Engineer: The target is a DUF1294 domain-containing protein from Betaproteobacteria, possibly just one domain of it: MGACSLFFAILTLAALTGKLPWPMIWLYAAASLITFVTYRIDKSAARQGSRRTPENTLHLLALMGGWPGALIAQQHLRHKSAKTSFQLVFRATVLLNCGALGLLSTQAGALRSMLATL

The starting design is a 75-residue minibinder: GKELKKKLLKILIEMTFESFKEYMKKAEKYEEKEEEAEEKGEGEEEVAEALLEMLIAGFKFQVSFQAIFFVEHYL

The predicted pose of the binder on its target:
């Protein structure tokens, strides 16, 4: 739970300092909600023997910014949390998402600084 | 400015769509290689290579997708 709160706090701080577009926070919030609901539906399907959500779909949702919702679902619903191969790809996806976000935020700041000195 | 913004957004949208298709294709390949390796008990190098290709495609998708928001907001 602390990791998701910290992440959104960092996003808010970045937006306040002009390093992150405000719509990105909404993107992560919306994607997280969608991802959590998807994990809940997948867990219900598993219990009922219904059609499951493909793992690649869950990874795509995390990649698009839904990984905070996926983390909450893994902890609260205890779903997918023990599967090693799933966790490897999931953790890699989180790192890629954060890395891309950090890269873009850094480059946006550098560009704005350069323009300010001209 | 508005002409540059339009061109960048078009390029980014096209890149996002192409990298999405590539990611899904590489993800399917990774899943197939993982299943083959589990069945045969070998082929770990091929699984690792497929995973790397999937992750590279995923990073391309991440950057292009998120860049749309940065260009729209800041330019």
């Amino acid at each position: 739970m602390g990791a998701c709160s910290l992440f959104f706090a960092i996003l808010t701080l970045a937006a306040l300092t002009g390093k992150l577009p405000w719509p990105m926070i909404w993107l992560y919030a919306a994607a997280s909600l969608i991802t959590f609901v998807t994990y809940r539906i997948d867990k219900s399907a598993a219990r009922q023997g219904s059609r499951r959500t493909p793992e690649n779909t869950l990874h795509l949702l995390a990649l698009m910014g839904g990984w905070p919702g996926a983390l909450i679902a893994q902890q609260h619903l205890r779903h997918k949390s023990a599967k090693t191969s799933f966790q490897l790809v999931f953790r890699a996806t989180v790192l890629l998402n954060c890395g891309a976000l950090g890269l873009l935020s850094t480059q946006a700041g550098a560009l704005r600084s350069m323009l300010a000195t001209l | 400015g508005k002409e540059l913004k339009k061109k960048l957004l078009k390029i980014l949208i096209e890149m996002t769509f192409e990298s999405f298709k590539e990611y899904m294709k590489k993800a399917e390949k990774y899943e197939e290689k993982e299943e083959e390796a589990e069945e045969k008990g070998e082929g770990e190098e091929e699984v690792a290579e497929a995973l790397l290709e999937m992750l590279i495609a995923g990073f391309k998708f991440q950057v292009s997708f998120q860049a749309i928001f940065f260009v729209e907001h800041y330019l």

Where does it sit?

Analyst: Its two helices cover a largely hydrophobic, helical surface. The first lies against target Asn56, Leu60, Leu63 and Val89. The second runs from target Ala92 and Leu96 past Met24 and Tyr28, with the binder's tail reaching the target's Gly18 to Pro21 loop. All structures and binding effects here come from prediction, so they are plausible guesses rather than measurements.

Engineer: The first round mutates the binder's second helix with p.Gln62Ser. What happens?

Analyst: Gln62 rests against target Leu63, Leu96 and Asn97. The mutation is a predicted gain and joins the parent sequence, the best design so far. Serine hydrogen-bonds to target Asn97 and the backbone of target Leu63. Its short side chain probably fits this spot more easily while satisfying nearby polar groups.

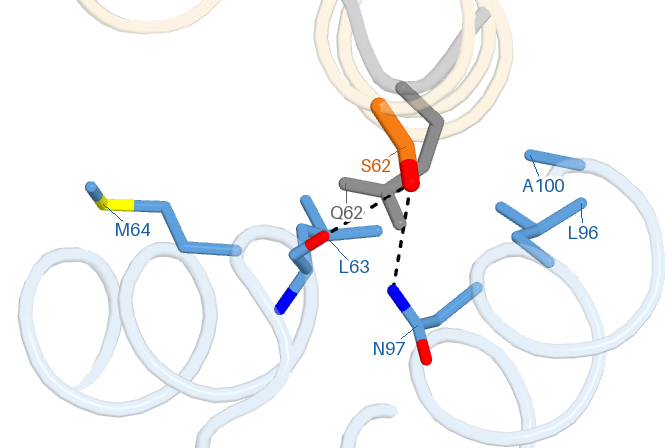
The p.Gln62Ser site, with the old side chain in gray, the new one in orange, and target residues including Leu63 and Asn97 in blue. These views use one predicted model apiece and draw its polar contacts as dashes; the text follows the consensus of the predictions, so the two can differ.

Engineer: What about p.Tyr74Met, in the tail?

Analyst: Tyr74 hydrogen-bonds to the backbone of target Gly18 and Leu20 and touches target Pro21, Ala108 and Arg112. The variant is superior by the score and becomes the parent sequence. Methionine gives up those bonds but contacts target Lys19, Leu20, Pro21, Ala108 and Arg112, and its backbone bonds to that arginine. A flexible hydrophobic chain seems to suit the space between loop and helix.

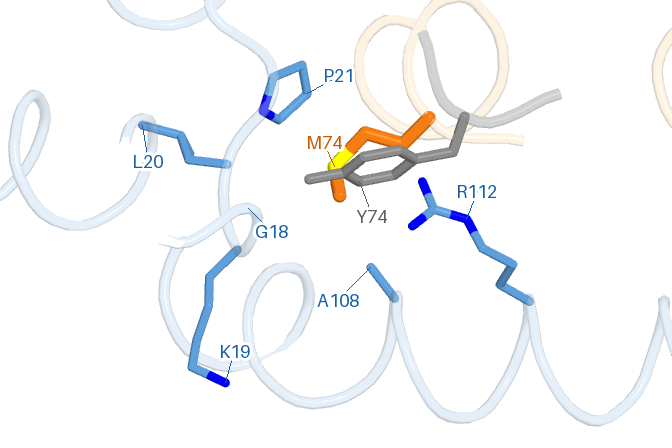
Mutation p.Tyr74Met beside target Gly18 to Pro21, Ala108 and Arg112.

Engineer: And p.Tyr23Ala, in the first helix?

Analyst: Tyr23 lies on target Leu60 and Leu63 and hydrogen-bonds to the backbone of target Asn56. The predicted loss is large. Alanine keeps no stable contact, which suggests that the ring and its hydroxyl anchor this helix. Tyrosine stays.

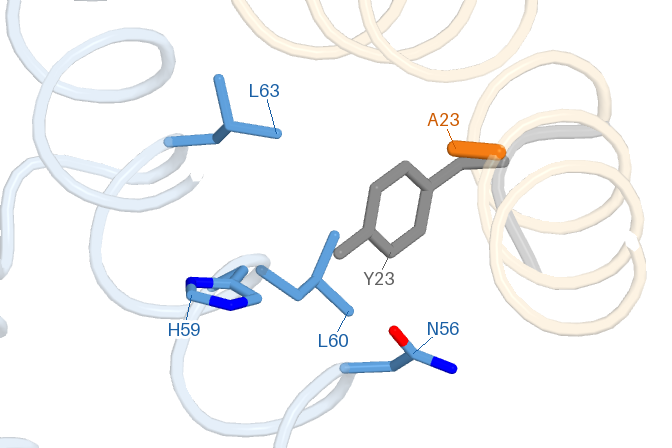
Mutation p.Tyr23Ala with target Asn56, His59, Leu60 and Leu63.

Engineer: One turn along, what does p.Ala27Gly do?

Analyst: Ala27 touches target Asn56 and bonds to it through the backbone. The score is essentially unchanged, so the parent sequence stands. Glycine only grazes the asparagine, implying that this small contact contributes little.

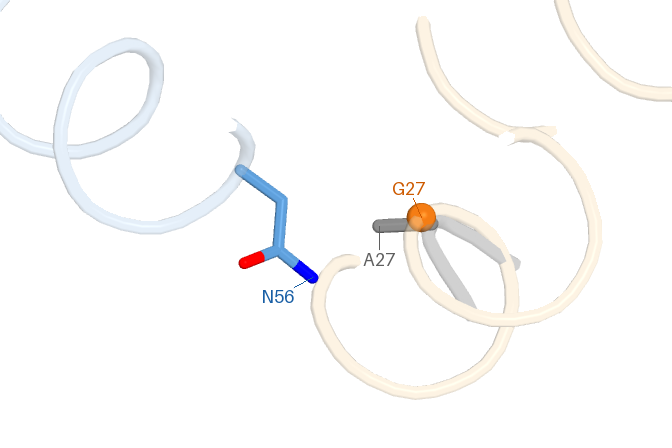
Mutation p.Ala27Gly next to target Asn56.

Engineer: How does p.Glu31Val fare?

Analyst: In the parent sequence, Glu31 just brushes target Asn56. The predicted effect is neutral, and the mutation is not kept. Valine makes equally faint contact, and binder Tyr30 leaves target Val89. The charge here appears dispensable.

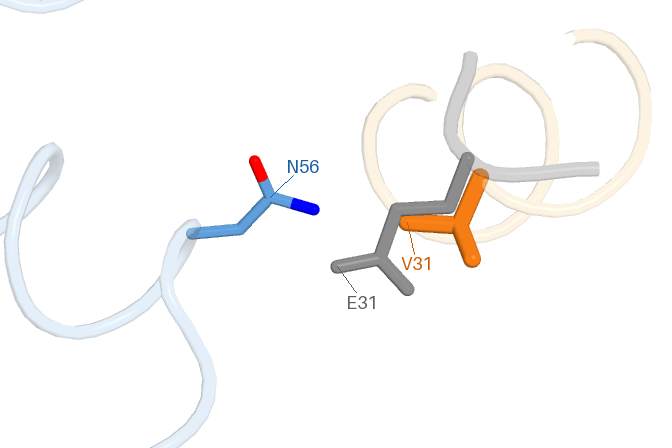
Mutation p.Glu31Val near target Asn56.

Engineer: What does p.Leu51Lys do in the second helix?

Analyst: Leu51 makes marginal contact with target Leu88 and Val89. The variant is about level by the score and is set aside. Lysine leans on target Val89, perhaps using its hydrocarbon stem while its charge stays in solvent.

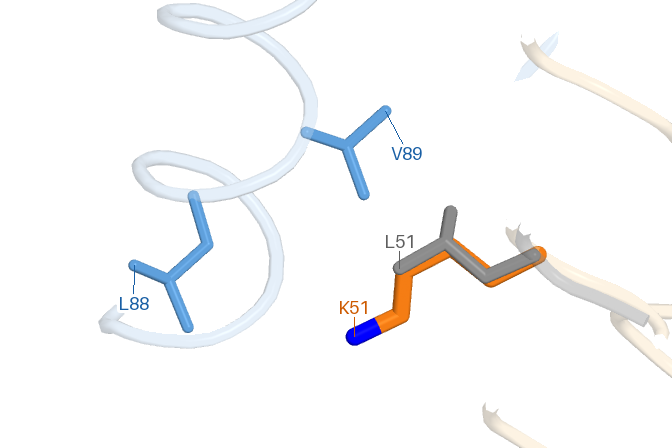
Mutation p.Leu51Lys with target Leu88 and Val89.

Engineer: Back in the tail, what comes of p.Met74Ile?

Analyst: Met74 spans from the target's Lys19 to Pro21 stretch across to Ala108 and Arg112. The variant is expected to be a weaker binder, so methionine remains. Isoleucine touches only target Ala108 and Arg112, and binder Leu75 loses target Leu111. Hydrophobicity alone seems insufficient, as the shorter, branched chain misses the loop.

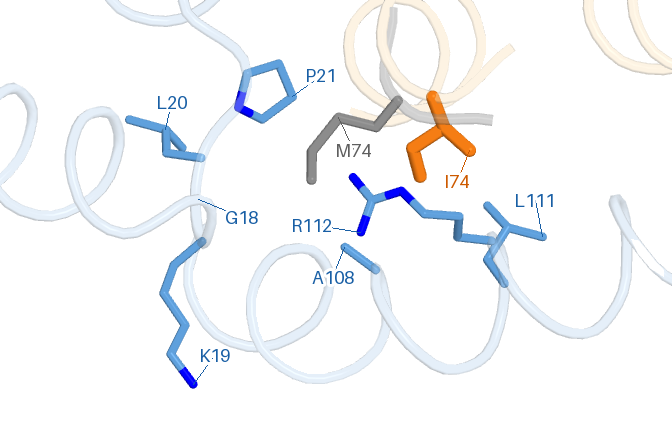
Mutation p.Met74Ile amid target Gly18 to Pro21, Ala108, Leu111 and Arg112.

Engineer: This round pairs p.Leu55Asp with p.Met74Glu. What is the result?

Analyst: Leu55 sits on target Ala92 and Leu96, while Met74 bridges the target's loop and helix. The pair is far inferior by the score and is dropped. Aspartate retains only target Leu96, and glutamate only target Pro21 and the backbone bond to Arg112. Binder Tyr23 also loses its hydrogen bond, and binder Glu31 approaches the like-charged target Glu55. Placing acids on hydrophobic surfaces is probably costly, though their shares cannot be separated.

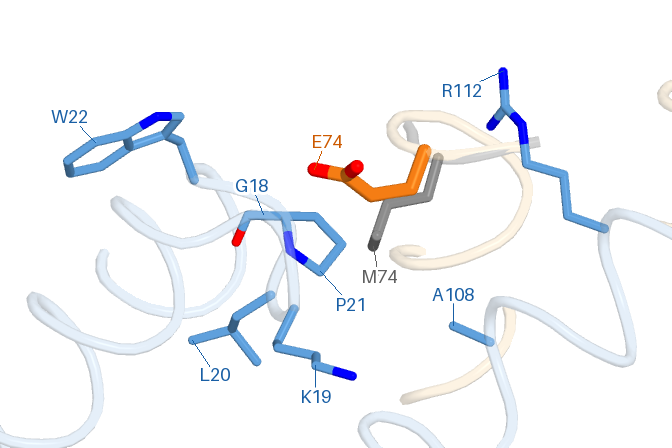
Mutation p.Met74Glu with target Gly18 to Trp22, Ala108 and Arg112.

Engineer: What about p.Gln66Phe together with p.Phe69Lys?

Analyst: In the second helix, Gln66 touches target Met24 and hydrogen-bonds to target Tyr28, and Phe69 covers target Met24 and Leu27. The predicted effect is negative, so neither is kept. The new phenylalanine contacts target Met24, Leu27, Tyr28, Met64, Asn97 and Leu101 but cannot make the hydrogen bond, while lysine holds only Met24. Either the missing bond or the loss of the ring at 69 could outweigh the added packing.

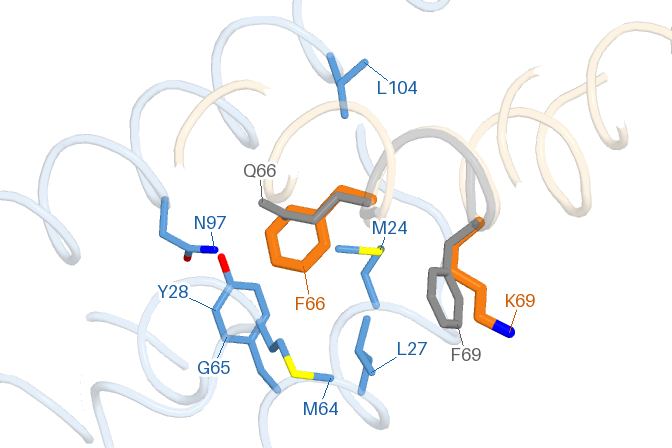
Mutations p.Gln66Phe and p.Phe69Lys with target residues including Met24, Leu27, Tyr28 and Met64.

Engineer: Near the binder's N-terminus, how does p.Leu4Ala do?

Analyst: Leu4 rests on target Leu115. No real change in binding is predicted, and leucine stays. Alanine scarcely reaches that residue, and binder Met74 loses its packing against target Arg112. The contact at position 4 looks peripheral.

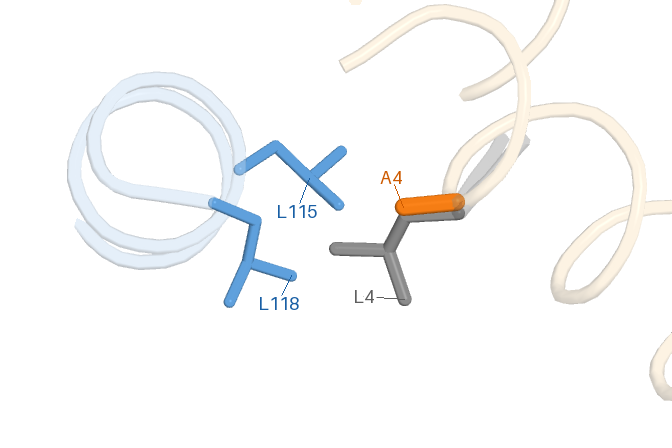
Mutation p.Leu4Ala near target Leu115 and Leu118.

Engineer: And p.Glu31Asn?

Analyst: Glu31 has only its glancing contact with target Asn56. The variant ties with the parent sequence by the score and is not adopted. Asparagine is just as loosely engaged, so a neutral amide apparently offers nothing extra.

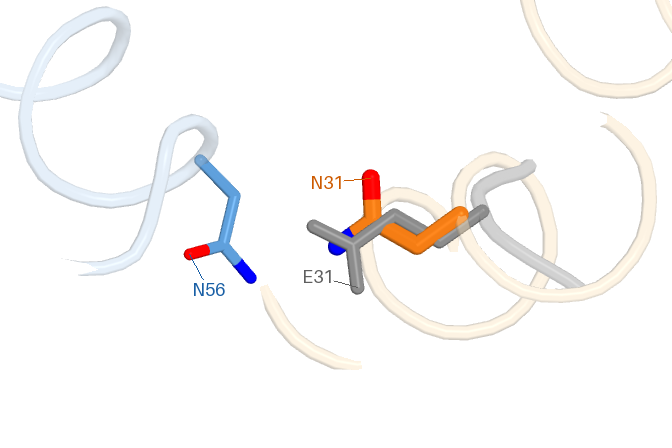
Mutation p.Glu31Asn beside target Asn56.

Engineer: Next door is p.Tyr30Pro. What follows?

Analyst: Tyr30 lies against target Val89. The variant is a poorer predicted binder and is discarded. Proline has no lasting target contact, and binder Met74 slips off target Arg112. Since p.Glu31Val loses the Val89 contact without penalty, proline's tendency to disrupt a helix may be the larger problem.

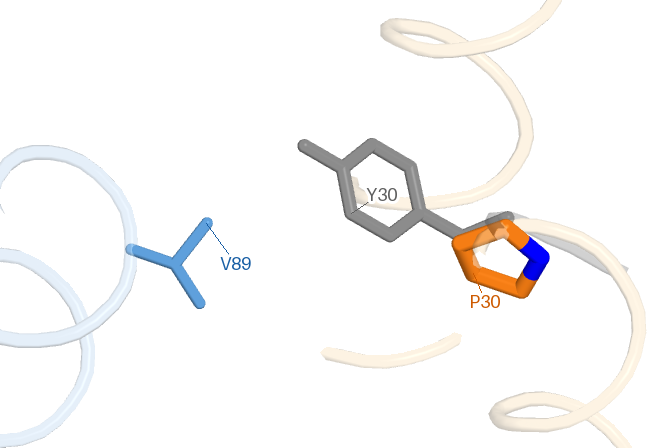
Mutation p.Tyr30Pro with target Val89.

Engineer: What does p.Gln66Ala do?

Analyst: Gln66 contacts target Met24 and bonds to target Tyr28. This is a predicted loss, so glutamine remains. Alanine only skims target Met24 and Leu104, and binder Met74 again loses packing on target Arg112. Both replacements at 66 lack the bond to target Tyr28, which points to a need for a polar group with enough reach.

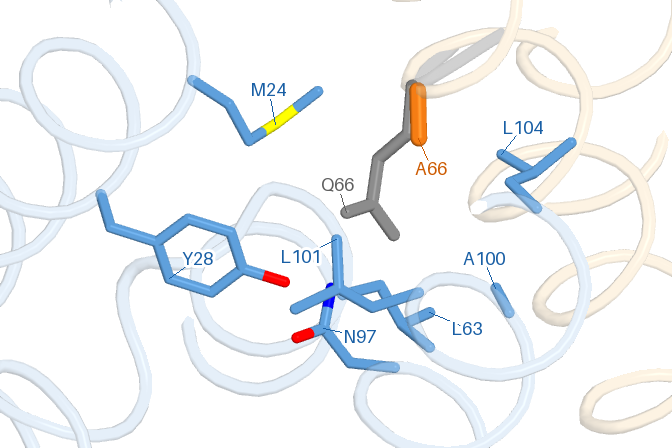
Mutation p.Gln66Ala among target residues including Met24, Tyr28 and Leu104.

Engineer: How about p.Glu31Ala combined with p.Phe65Leu?

Analyst: Glu31 grazes target Asn56, and Phe65, in the second helix, covers target Leu27 and Met64. Predicted binding is about the same, and the parent sequence carries on. Alanine remains marginal, and leucine keeps only target Met64. Binder Tyr30 leaves target Val89, but binder Met54 gains target Asn56 and binder Gln66 packs against target Tyr28 and Leu101, which may compensate.

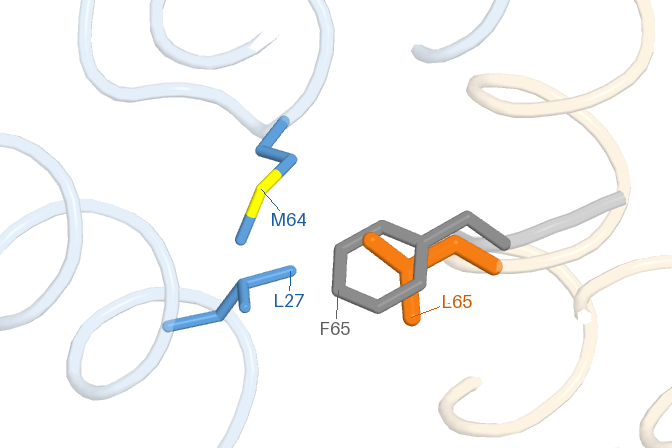
Mutation p.Phe65Leu with target Leu27 and Met64.

Engineer: What happens with p.Leu4Val?

Analyst: Leu4 contacts target Leu115. The predicted effect is negligible, so the mutation is left out. Valine, like alanine, hardly reaches its partner, again suggesting that little depends on this contact.

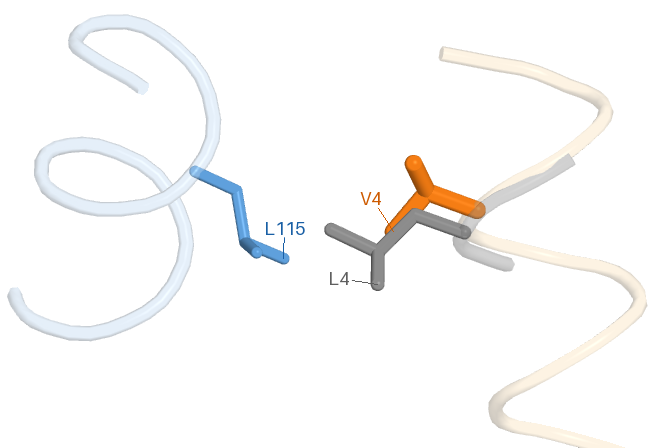
Mutation p.Leu4Val next to target Leu115.

Engineer: And p.Leu55Arg?

Analyst: Leu55 nestles against target Ala92 and Leu96. The variant is inferior by the score, and leucine is retained. Arginine leaves that patch and hydrogen-bonds to target Asn56. In the first helix, binder Phe20, Tyr23 and Ala27 lose packing on target Leu60, Leu63 and Asn56, respectively. As with aspartate, a charge seems ill-suited to the patch, and here it may shift the binder.

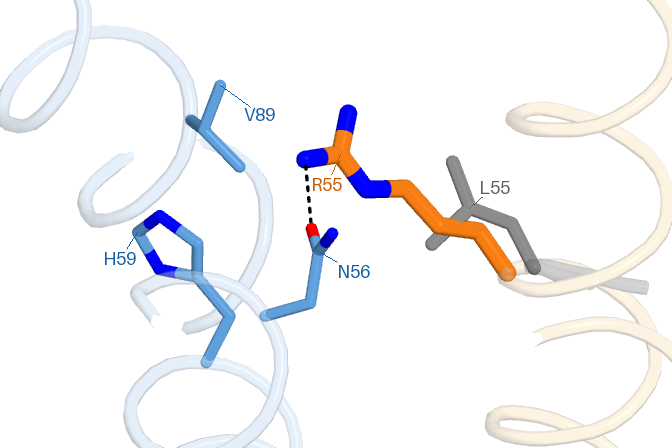
Mutation p.Leu55Arg with target Asn56, His59 and Val89, the old binder overlaid on the new pose.

Engineer: At the C-terminus, what does p.Leu75Arg do?

Analyst: Leu75 touches target Leu111, Arg112 and Leu115. The variant is expected to be a weaker binder and is not kept. Arginine makes only fleeting contact with target Arg112, and binder His73 and Met74 lose contacts with the target's loop. A positive charge near target Arg112 may unsettle the tail.

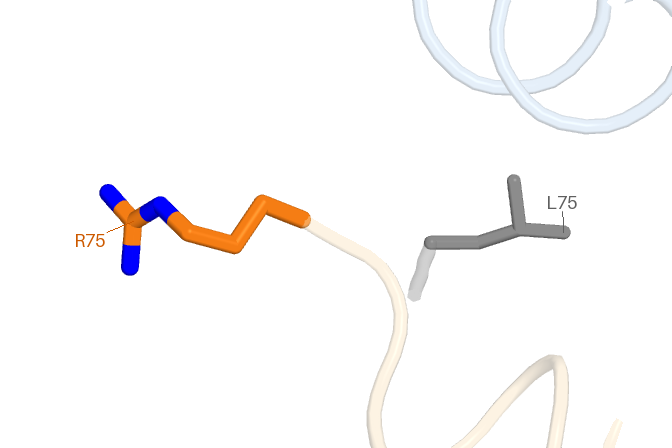
Mutation p.Leu75Arg, with the old binder overlaid on the new pose and no target residue close enough to draw.

Engineer: What about p.Val63Leu with p.Leu75Asn?

Analyst: Val63, in the second helix, touches target Ala100, and Leu75 lies on target Leu111, Arg112 and Leu115. The pair is a better predicted binder and enters the parent sequence. The new Leu63 reaches target Leu103 and Leu104 as well as Ala100, while Asn75 only brushes target Arg112. Binder Val71 picks up target Leu111 and binder Gly1 forms a backbone bond with target Leu118, although binder Met74 loses its backbone bond. Fuller packing at 63 is a plausible cause, but neither mutation appears alone, so the credit is unresolved.

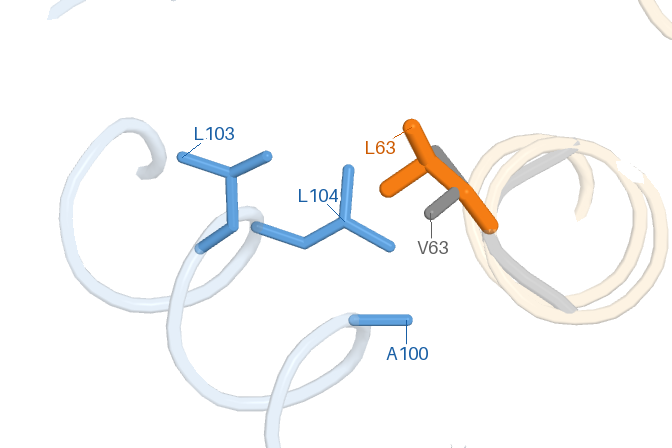
Mutation p.Val63Leu with target Ala100, Leu103 and Leu104.

Engineer: Which design comes out best overall?

Analyst: The one carrying p.Gln62Ser, p.Val63Leu, p.Tyr74Met and p.Leu75Asn. It is a large predicted gain over the start, with a confidently modelled interface: GKELKKKLLKILIEMTFESFKEYMKKAEKYEEKEEEAEEKGEGEEEVAEALLEMLIAGFKFSLSFQAIFFVEHMN

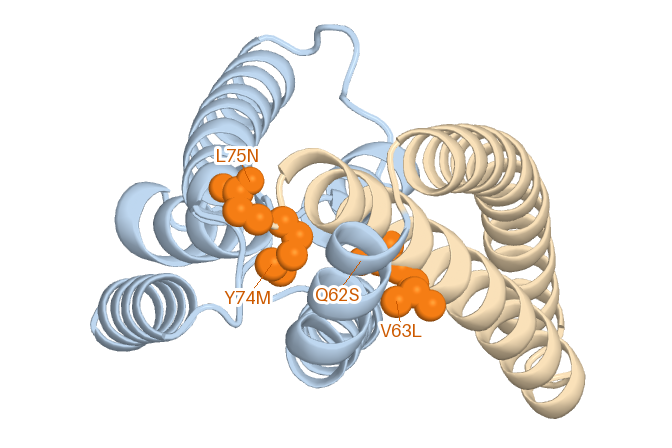
The whole final complex, with the target in pale blue, the binder in pale orange and the side chains that differ from the start as orange spheres.

Engineer: So what does this target want from a binder?

Analyst: The predictions favor hydrophobic packing with a few well-placed hydrogen bonds. On the binder, that means tyrosine at 23 against target Leu60 and Leu63, leucine at 55 on target Ala92 and Leu96, and flexible methionine at 74 between the target's loop and helix. Small, polar Ser62 suits target Asn97, and the longer Gln66 reaches target Tyr28. Leucine at 63 with asparagine at 75 is favored as a pair. Binder Phe20, Phe59, Phe61 and Phe70 also line the interface, though their importance is untested.

Binder positions 4, 27, 31 and 51 tolerate the replacements tried, as does 65 in combination. The predictions argue against alanine at 23 or 66, a charge at 55, proline at 30, isoleucine at 74 and arginine at 75. Glutamate at 74, phenylalanine at 66 and lysine at 69 are also suspect, though each is seen only alongside another mutation.